Designing a minibinder for ribosome recycling factor

The target is ribosome recycling factor from Candidatus Wildermuthbacteria: MYQEILNRIKPEMERVISFLDAELAKIRAGRVSIALIEDLLIDCYGAKNQLKQVASLSVSGPRTILIQPWDKTMLLNIEKSILSSGLGVNPIVEGDLVKLVFPAPTEDYRRNLAKVLSEKLEAAKVTVRRWREDGWRQIQDGFRQGKIREDDKFRAKDELQKLVDDYNKKIDEKGDRKNREIME

The starting binder: SEEEFRKLLEEYIEYFSERNKELAREQFESFIEEGSSDSEIRNFLFNLKKGGERYKAEAEAAAQ

Here is the predicted structure of the unmutated complex.
Amino acid sequence: MYQEILNRIKPEMERVISFLDAELAKIRAGRVSIALIEDLLIDCYGAKNQLKQVASLSVSGPRTILIQPWDKTMLLNIEKSILSSGLGVNPIVEGDLVKLVFPAPTEDYRRNLAKVLSEKLEAAKVTVRRWREDGWRQIQDGFRQGKIREDDKFRAKDELQKLVDDYNKKIDEKGDRKNREIME
Amino acid sequence: SEEEFRKLLEEYIEYFSERNKELAREQFESFIEEGSSDSEIRNFLFNLKKGGERYKAEAEAAAQ
């Protein structure tokens, strides 16, 4: 019966999607978050303190973090500690807060990520195509053995193609979403 | 204890602006939710105390 063939193929298609999701998660454009700096050690009151212990932290823009010390007299200490941290950003003191502006990734780097994305999407589609071919071969074998009627062979082909189209659509949607993330 | 920490929190932020009080309370709850050690919470409270002493001194100077 051809339904058993489709039931064996569908989990393989889901594994393609799961593997693609894992590969796409590795593609990052370097977005900033508080996690980048919150555990940074700051020299305050003669001791090392984590930044989150001495200041309120927030994200102000796509690449900007604001640091507002609980004690404004620590602004200079925080600035100096950030400069010596090897983080690679120059803190800017504005009034009672320190602003960190992280440099954007280069255009060449974004282009490279887009190329990697395209390769991952194509690899996923190749794998889907191979499972389609395997499924069709099993349907044809079932027909030759008399286990699948001729009208069921045509139905199985149509159902297999619909399955393939659904998964190719999922791959395209994931690609479009990641591409927008890279270009942002 | 957590009850004692909350009492100290409110004492130390008394002279903070209302926005900064809110931010301090939010950070305190974050430490509690993460299961932070008593030592980490005491260190956070110590930093609040230092900030609060500055704001208190400023308020007293402005009152003259």
């Amino acid at each position: 019966m051809y339904q058993e063939i489709l039931n064996r193929i569908k989990p393989e298609m889901e594994r393609v999607i799961s593997f693609l999701d894992a590969e796409l998660a590795k593609i990052r454009a370097g977005r900033v978050s508080i996690a980048l700096i919150e555990d940074l050690l700051i020299d305050c009151y003669g001791a090392k303190n984590q930044l989150k212990q001495v200041a309120s932290l927030s994200v102000s823009g796509p690449r900007t973090i604001l640091i507002q010390p609980w004690d404004k007299t620590m602004l200079l200490n925080i600035e100096k500690s950030i400069l010596s941290s090897g983080l690679g950003v120059n803190p800017i003191v504005e009034g009672d807060l320190v602003k960190l502006v992280f440099p954007a990734p280069t255009e060449d780097y974004r282009r490279n990520l887009a190329k990697v994305l395209s390769e991952k999407l194509e690899a996923a589609k190749v794998t889907v195509r191979r499972w389609r071919e395997d499924g069709w071969r099993q349907i044809q074998d079932g027909f030759r053995q008399g286990k699948i009627r001729e009208d069921d062979k045509f139905r199985a082909k149509d159902e297999l193609q619909k399955l393939v189209d659904d998964y190719n659509k999922k791959i395209d949607e994931k690609g479009d979403r990641k591409n927008r993330e890279i270009m942002e | 204890s957590e009850e004692e920490f909350r009492k100290l929190l409110e004492e130390y932020i008394e002279y903070f602006s209302e926005r900064n009080k809110e931010l301090a309370r939010e950070q305190f709850e974050s430490f509690i939710e993460e299961g932070s050690s008593d030592s980490e919470i005491r260190n956070f409270l110590f930093n609040l105390k230092k900030g609060g002493e500055r704001y208190k001194a400023e308020a007293e100077a402005a009152a003259q």

All structures here are computed, as is every verdict on whether binding rises, falls or holds; nothing is measured.

1. Gly51, in the binder's third helix, only grazes the target's Trp70 and Asp71. What, is the predicted effect of G51A on binding? Negligible. Ala51 packs on both residues, and the binder's Tyr55 gains a hydrogen bond to the Trp70 backbone. A methyl group apparently fits but adds little, so the starting design remains the current lead.

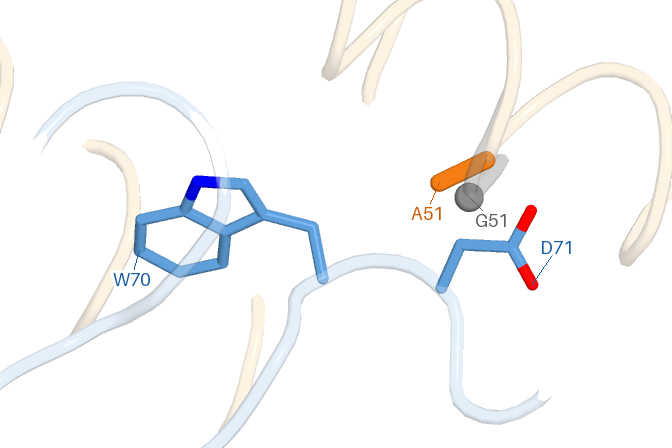
G51A beside the target's Trp70 and Asp71, with the old side chain gray, the new one orange and target residues blue. Dashes in these pictures mark polar contacts in a single prediction; the description keeps to bonds found in a majority of the models.

2. The binder's Phe31 rests on the target's Lys52, Asn47 hydrogen-bonds to Asn49 and touches Gln53 and Val54, and Arg54 pairs with Asp71 and hydrogen-bonds to Thr73. Is predicted binding lower or higher after F31Y, N47R and R54Q? Much lower. No reliable bound arrangement emerges. Losing the arginine's charge may matter, but the three effects cannot be separated.

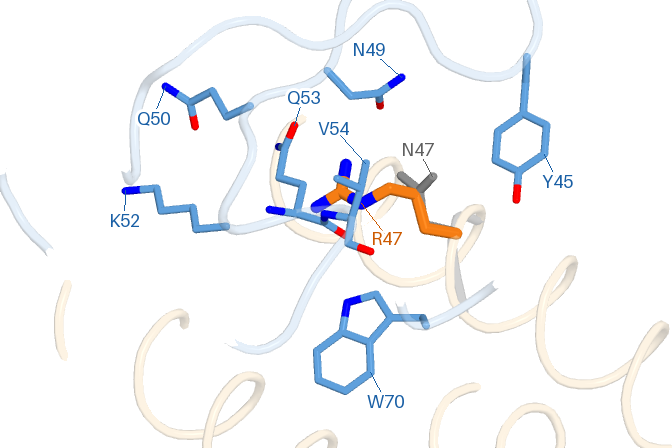
N47R, laid onto the earlier pose, near the target's Asn49, Gln53, Val54 and Trp70.

3. Asn20, in the binder's second helix, hydrogen-bonds to the target's Gln68. Does N20R damage the interface? No, predicted binding holds about level. Arg20 lies against Gln68 and bonds to the Pro69 backbone, seemingly an even trade of polar contacts. The current lead stays.

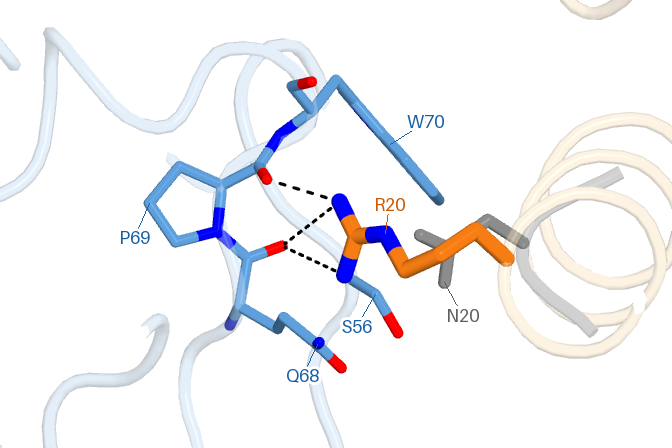
N20R near the target's Ser56, Gln68, Pro69 and Trp70.

4. N20M replaces the same asparagine, the partner of the target's Gln68, with a flexible nonpolar side chain. Is this candidate worse than the current lead? No, it is predicted to bind better. Met20 packs on both Gln68 and Trp70, and covering the tryptophan ring probably repays the lost hydrogen bond. N20M is carried forward.

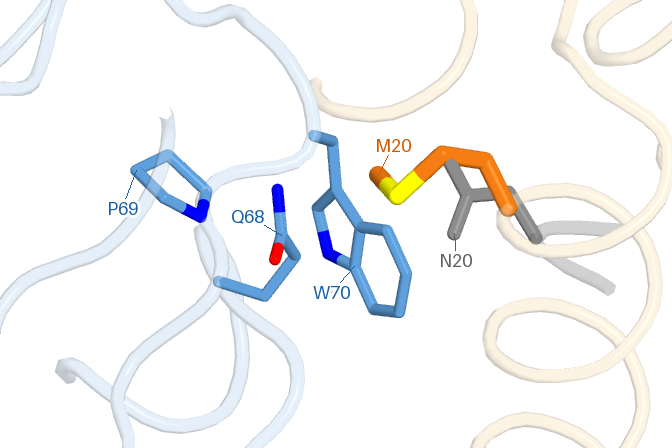
N20M beside the target's Gln68, Pro69 and Trp70.

5. The binder's Phe31 leans on the target's Lys52, while Arg54 and Glu58 form salt bridges with Asp71 and Lys72. How would you sum up the modelled effect of F31Q, R54Y and E58L? A large decline. The binder cannot be placed with confidence. Removing an aromatic contact and two charge pairs together is a plausible cause, though the share of each is unknown.

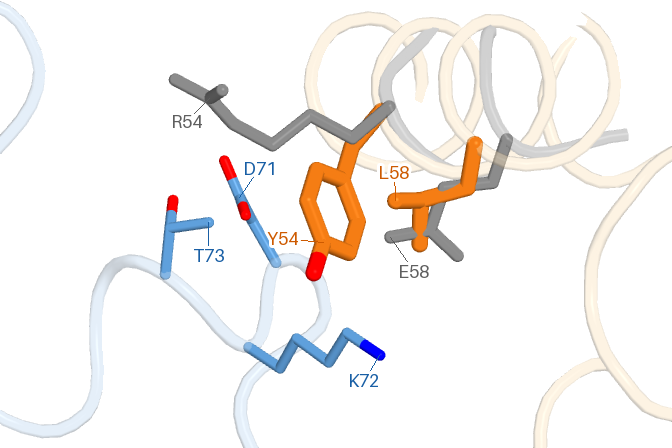
R54Y and E58L, laid onto the earlier pose, by the target's Asp71, Lys72 and Thr73.

6. In the binder's third helix, Asn43 hydrogen-bonds to the target's Asn49 and Gln53, Leu48 touches Trp70, and Lys50 touches Tyr45. Do N43T, L48G and K50R lower or raise expected binding? They lower it sharply, leaving the binding mode uncertain. Glycine removes leucine's greasy side chain and can loosen a helix, and threonine may miss asparagine's partners, but neither is tested alone.

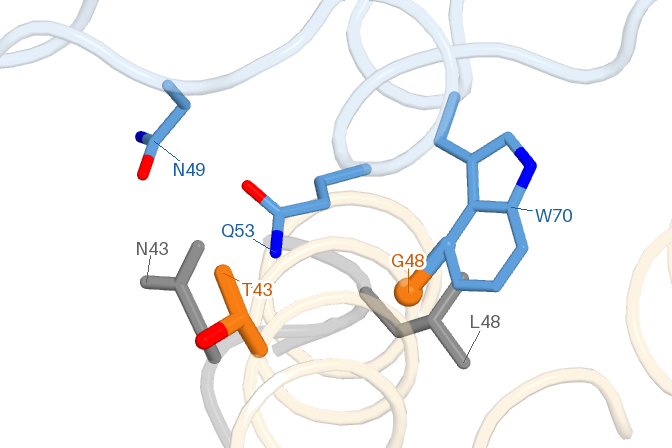
N43T and L48G with the target's Asn49, Gln53 and Trp70.

7. The binder's Gln27 and Leu48 both contact the target's Trp70, and Phe31 contacts Lys52. Can you tell whether Q27Y, F31Q and L48W together harm the interface? Yes, predicted binding suffers badly, and no convincing complex forms in the model. Two larger rings might crowd Trp70, or the missing phenylalanine might be enough.

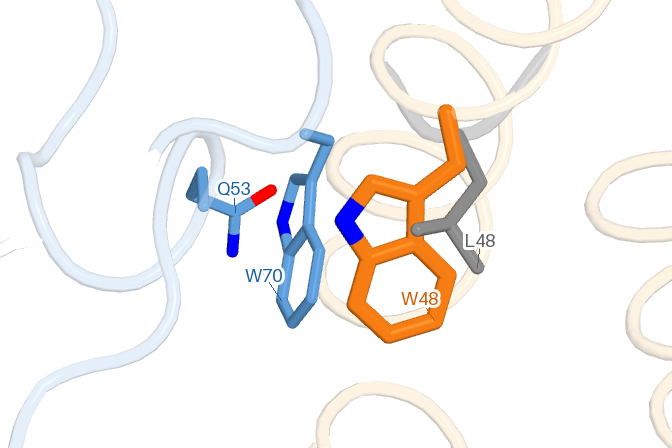
L48W, laid onto the earlier pose, near the target's Gln53 and Trp70.

8. The binder's Asn47 hydrogen-bonds to the target's Asn49 and packs on Gln53 and Val54. Does the N47F candidate bind worse than the current lead? No, it is predicted to bind far better. Phe47 contacts Cys44, Tyr45, Asn49, Val54 and Met74. Nearby, the binder's Lys50 shifts from Tyr45 to Asp71, and Arg54 now touches Lys72. The ring seems to fill a largely hydrophobic patch that asparagine is too small and polar to use. N47F joins N20M in the current lead.

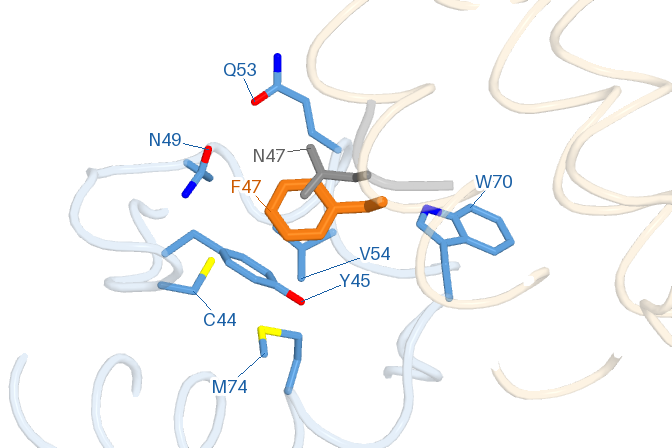
N47F among the target's Cys44, Tyr45, Asn49, Val54 and Met74.

9. The binder's Glu40 makes a backbone hydrogen bond with the target's Gln53, Gly51 sits just off Trp70 and Asp71, and Glu58 pairs with Lys72. In brief, what is the computed consequence of E40K, G51S and E58D? A steep drop. Lys40 adds a hydrogen bond to Gln50 and Ser51 adds one to the Trp70 backbone, but the shorter Asp58 holds no lasting contact. The binder's Asn43 also lets go of Gln53, and Phe47 of Met74. These losses may outweigh the gains, though no single replacement can be blamed.

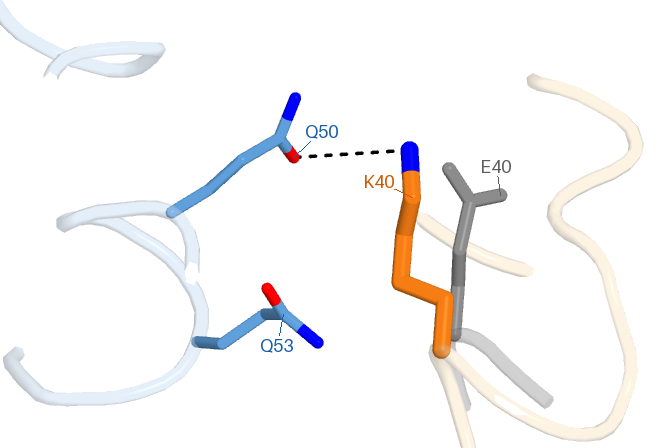
E40K beside the target's Gln50 and Gln53.

10. The binder's Asn43 hydrogen-bonds to both Asn49 and Gln53 of the target, and N43Q lengthens it by one carbon. Is predicted binding lower or higher? Lower. Gln43 keeps the bond to Asn49 and still touches Gln53 but no longer bonds to it, and the binder's Phe47 loses Met74. Bridging both partners probably depends on asparagine's shorter reach.

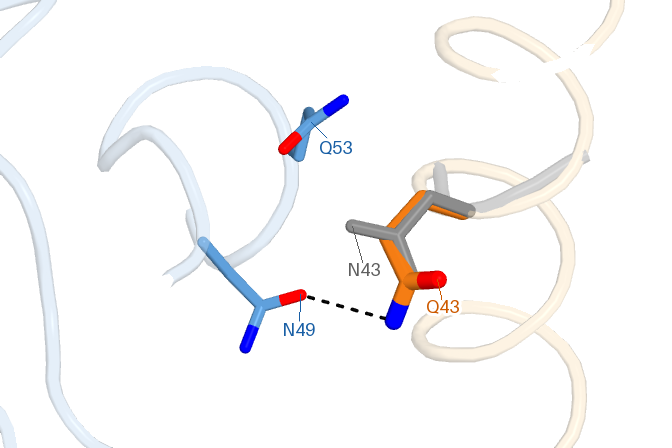
N43Q with the target's Asn49 and Gln53.

11. The binder's Arg54 forms a salt bridge with the target's Asp71 and lies against Lys72 and Thr73. Does R54Y alone damage the interface? Yes, modelled binding weakens. Tyr54 keeps only the Lys72 contact, and the binder's Phe47 again parts from Met74. A neutral ring presumably cannot replace a positive charge facing aspartate.

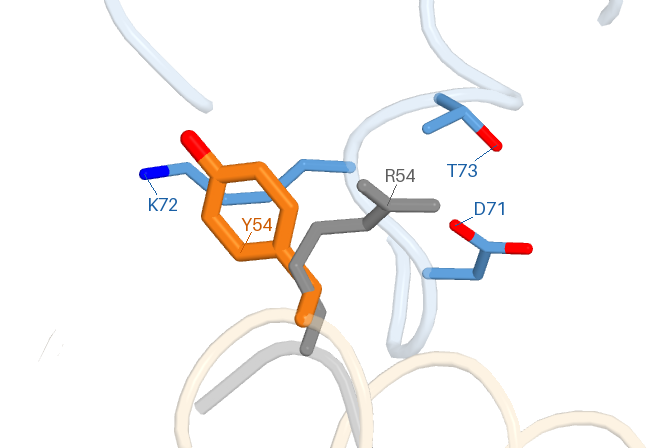
R54Y by the target's Asp71, Lys72 and Thr73.

12. In the current lead, Phe31 packs on the target's Lys52 and Gln53. Is the F31L candidate worse at binding? Yes, far worse by prediction. Leu31 makes no consistent contact with the target. The binder's Gln27 gains a bond to the Lys52 backbone, but Phe44 loses Gln53, Phe47 loses Met74, and other contacts shift. Hydrophobicity alone seems insufficient here: the ring's reach and flat face may help seat the whole binder.

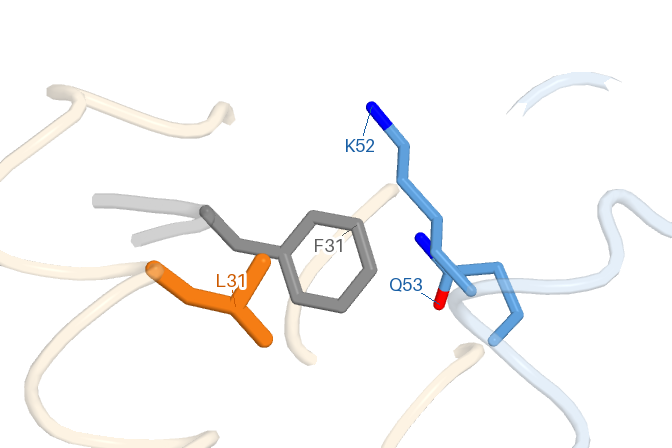
F31L near the target's Lys52 and Gln53.

13. The binder's Met20 covers the target's Gln68 and Trp70, Asn43 bridges Asn49 and Gln53, and Gly51 brushes Trp70 and Asp71. What short verdict do the predictions give M20K, N43F and G51A? Much weaker, with no trustworthy docking. Alanine was tolerated alone in the starting design, so suspicion falls more on the lost methionine packing and asparagine bonds.

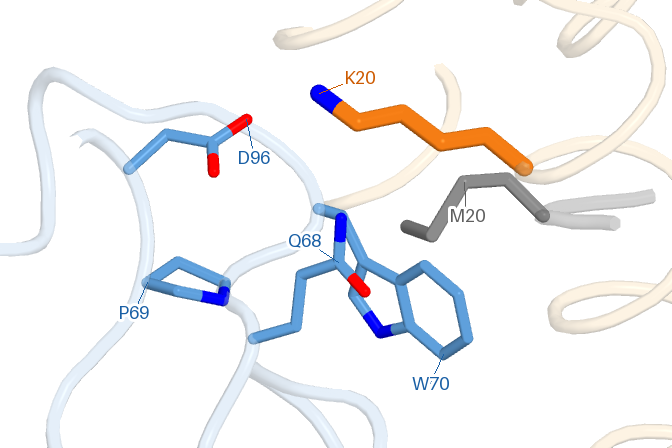
M20K near the target's Gln68, Pro69, Trp70 and Asp96.

14. M20Y puts an aromatic ring where the binder's methionine meets the target's Gln68 and Trp70. Does expected binding go down or up? Down, by a wide margin. Tyr20 keeps both contacts and adds hydrogen bonds to the backbone of Gln68 and Pro69, so the contacts do not explain the loss. Perhaps a rigid ring fits poorly where flexible methionine and arginine are accommodated.

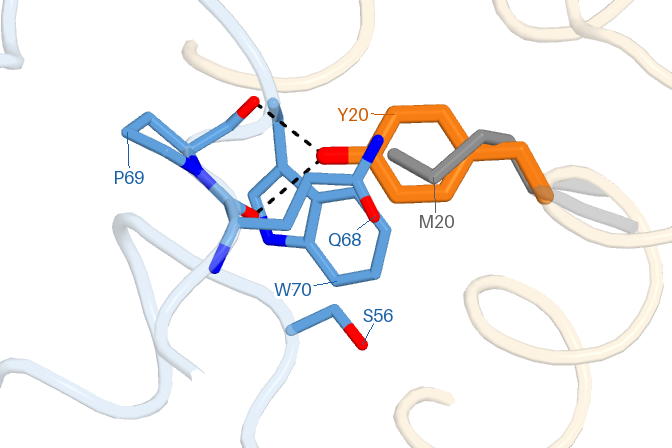
M20Y near the target's Ser56, Gln68, Pro69 and Trp70.

15. The binder's Gly51 makes only glancing contact with the target's Trp70 and Asp71. Would you expect G51Q to harm the interface? It does, severely, in the model. Gln51 packs on Trp70, Asp71 and Lys72 and bonds to the Lys72 backbone, but the binder's Asn43 loses its hold on both Asn49 and Gln53. A gap that accepts alanine may be too tight for glutamine, which could lever the helix out of place.

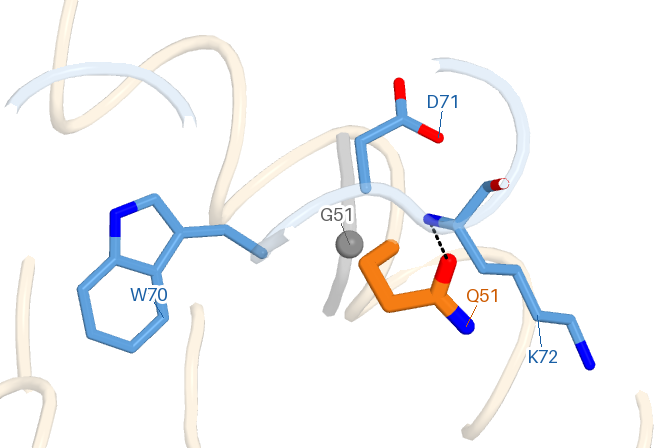
G51Q against the target's Trp70, Asp71 and Lys72.

16. The binder's Leu23 packs on the target's Ser56 and Trp70, Glu40 has a backbone hydrogen bond with Gln53, and Tyr55 skims Trp70. Is the candidate with L23K, E40H and Y55R worse than the current lead? No, its predicted binding is better. Lys23 keeps Trp70 but gives up Ser56. His40 retains the backbone bond while packing on and hydrogen-bonding to Gln50 and Gln53, and Arg55 bonds to the Trp70 backbone. The added polar contacts may account for the gain, but credit belongs to the set, and all three are kept.

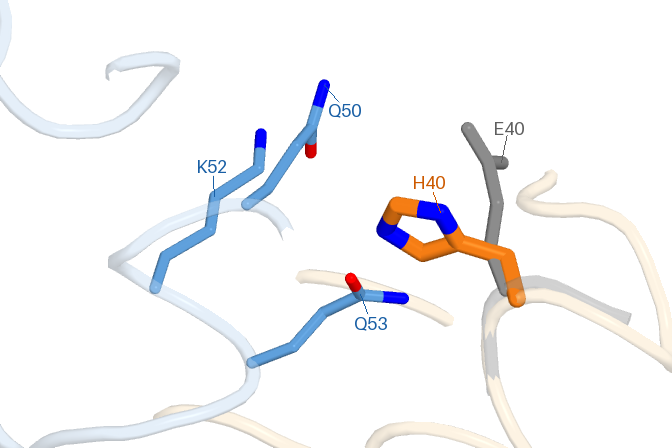
E40H by the target's Gln50, Lys52 and Gln53.

The best design overall carries N20M, L23K, E40H, N47F and Y55R, has a confidently modelled interface, and is predicted to bind far better than the starting binder: SEEEFRKLLEEYIEYFSERMKEKAREQFESFIEEGSSDSHIRNFLFFLKKGGERRKAEAEAAAQ

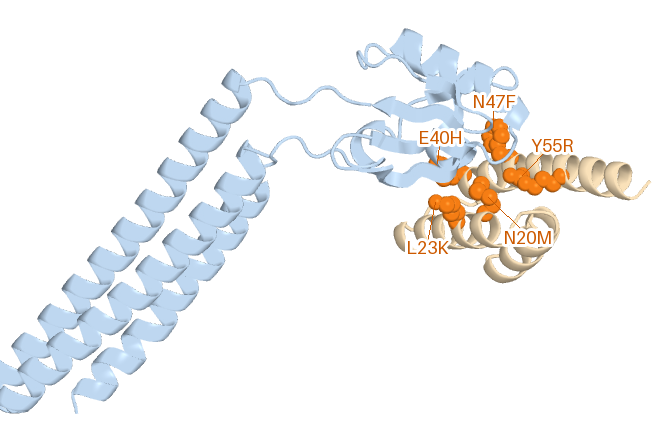
The final complex, target pale blue and binder pale orange, with side chains that differ from the start as orange spheres.

What, then, does this target want? The predictions favor a binder that surrounds the target's Trp70, here with Met20, Lys23, Ala24, Gln27, Phe44 and Leu48. Flexible, nonpolar methionine is the best choice tried at binder position 20. Two phenylalanines stand out: Phe47, which spreads over the target's Cys44, Tyr45, Val54 and Met74, and Phe31, which lies on Lys52 and Gln53.

Around this packing, the models prefer polar groups of suitable length and charge. The binder's short Asn43 bridges Asn49 and Gln53, and positive Arg54 faces Asp71. The final design also pairs Glu58 with Lys72 and Glu34 with Lys52, and gains hydrogen bonds through His40 and Arg55, though none of these four is tested alone.

The predictions argue against tyrosine at binder position 20, shrinking the ring at 31 to leucine, lengthening the side chain at 43 and removing the charge at 54. They favor keeping position 51 as small as glycine or alanine. Extra contacts at one residue are no guarantee of better predicted binding, especially when established contacts elsewhere give way.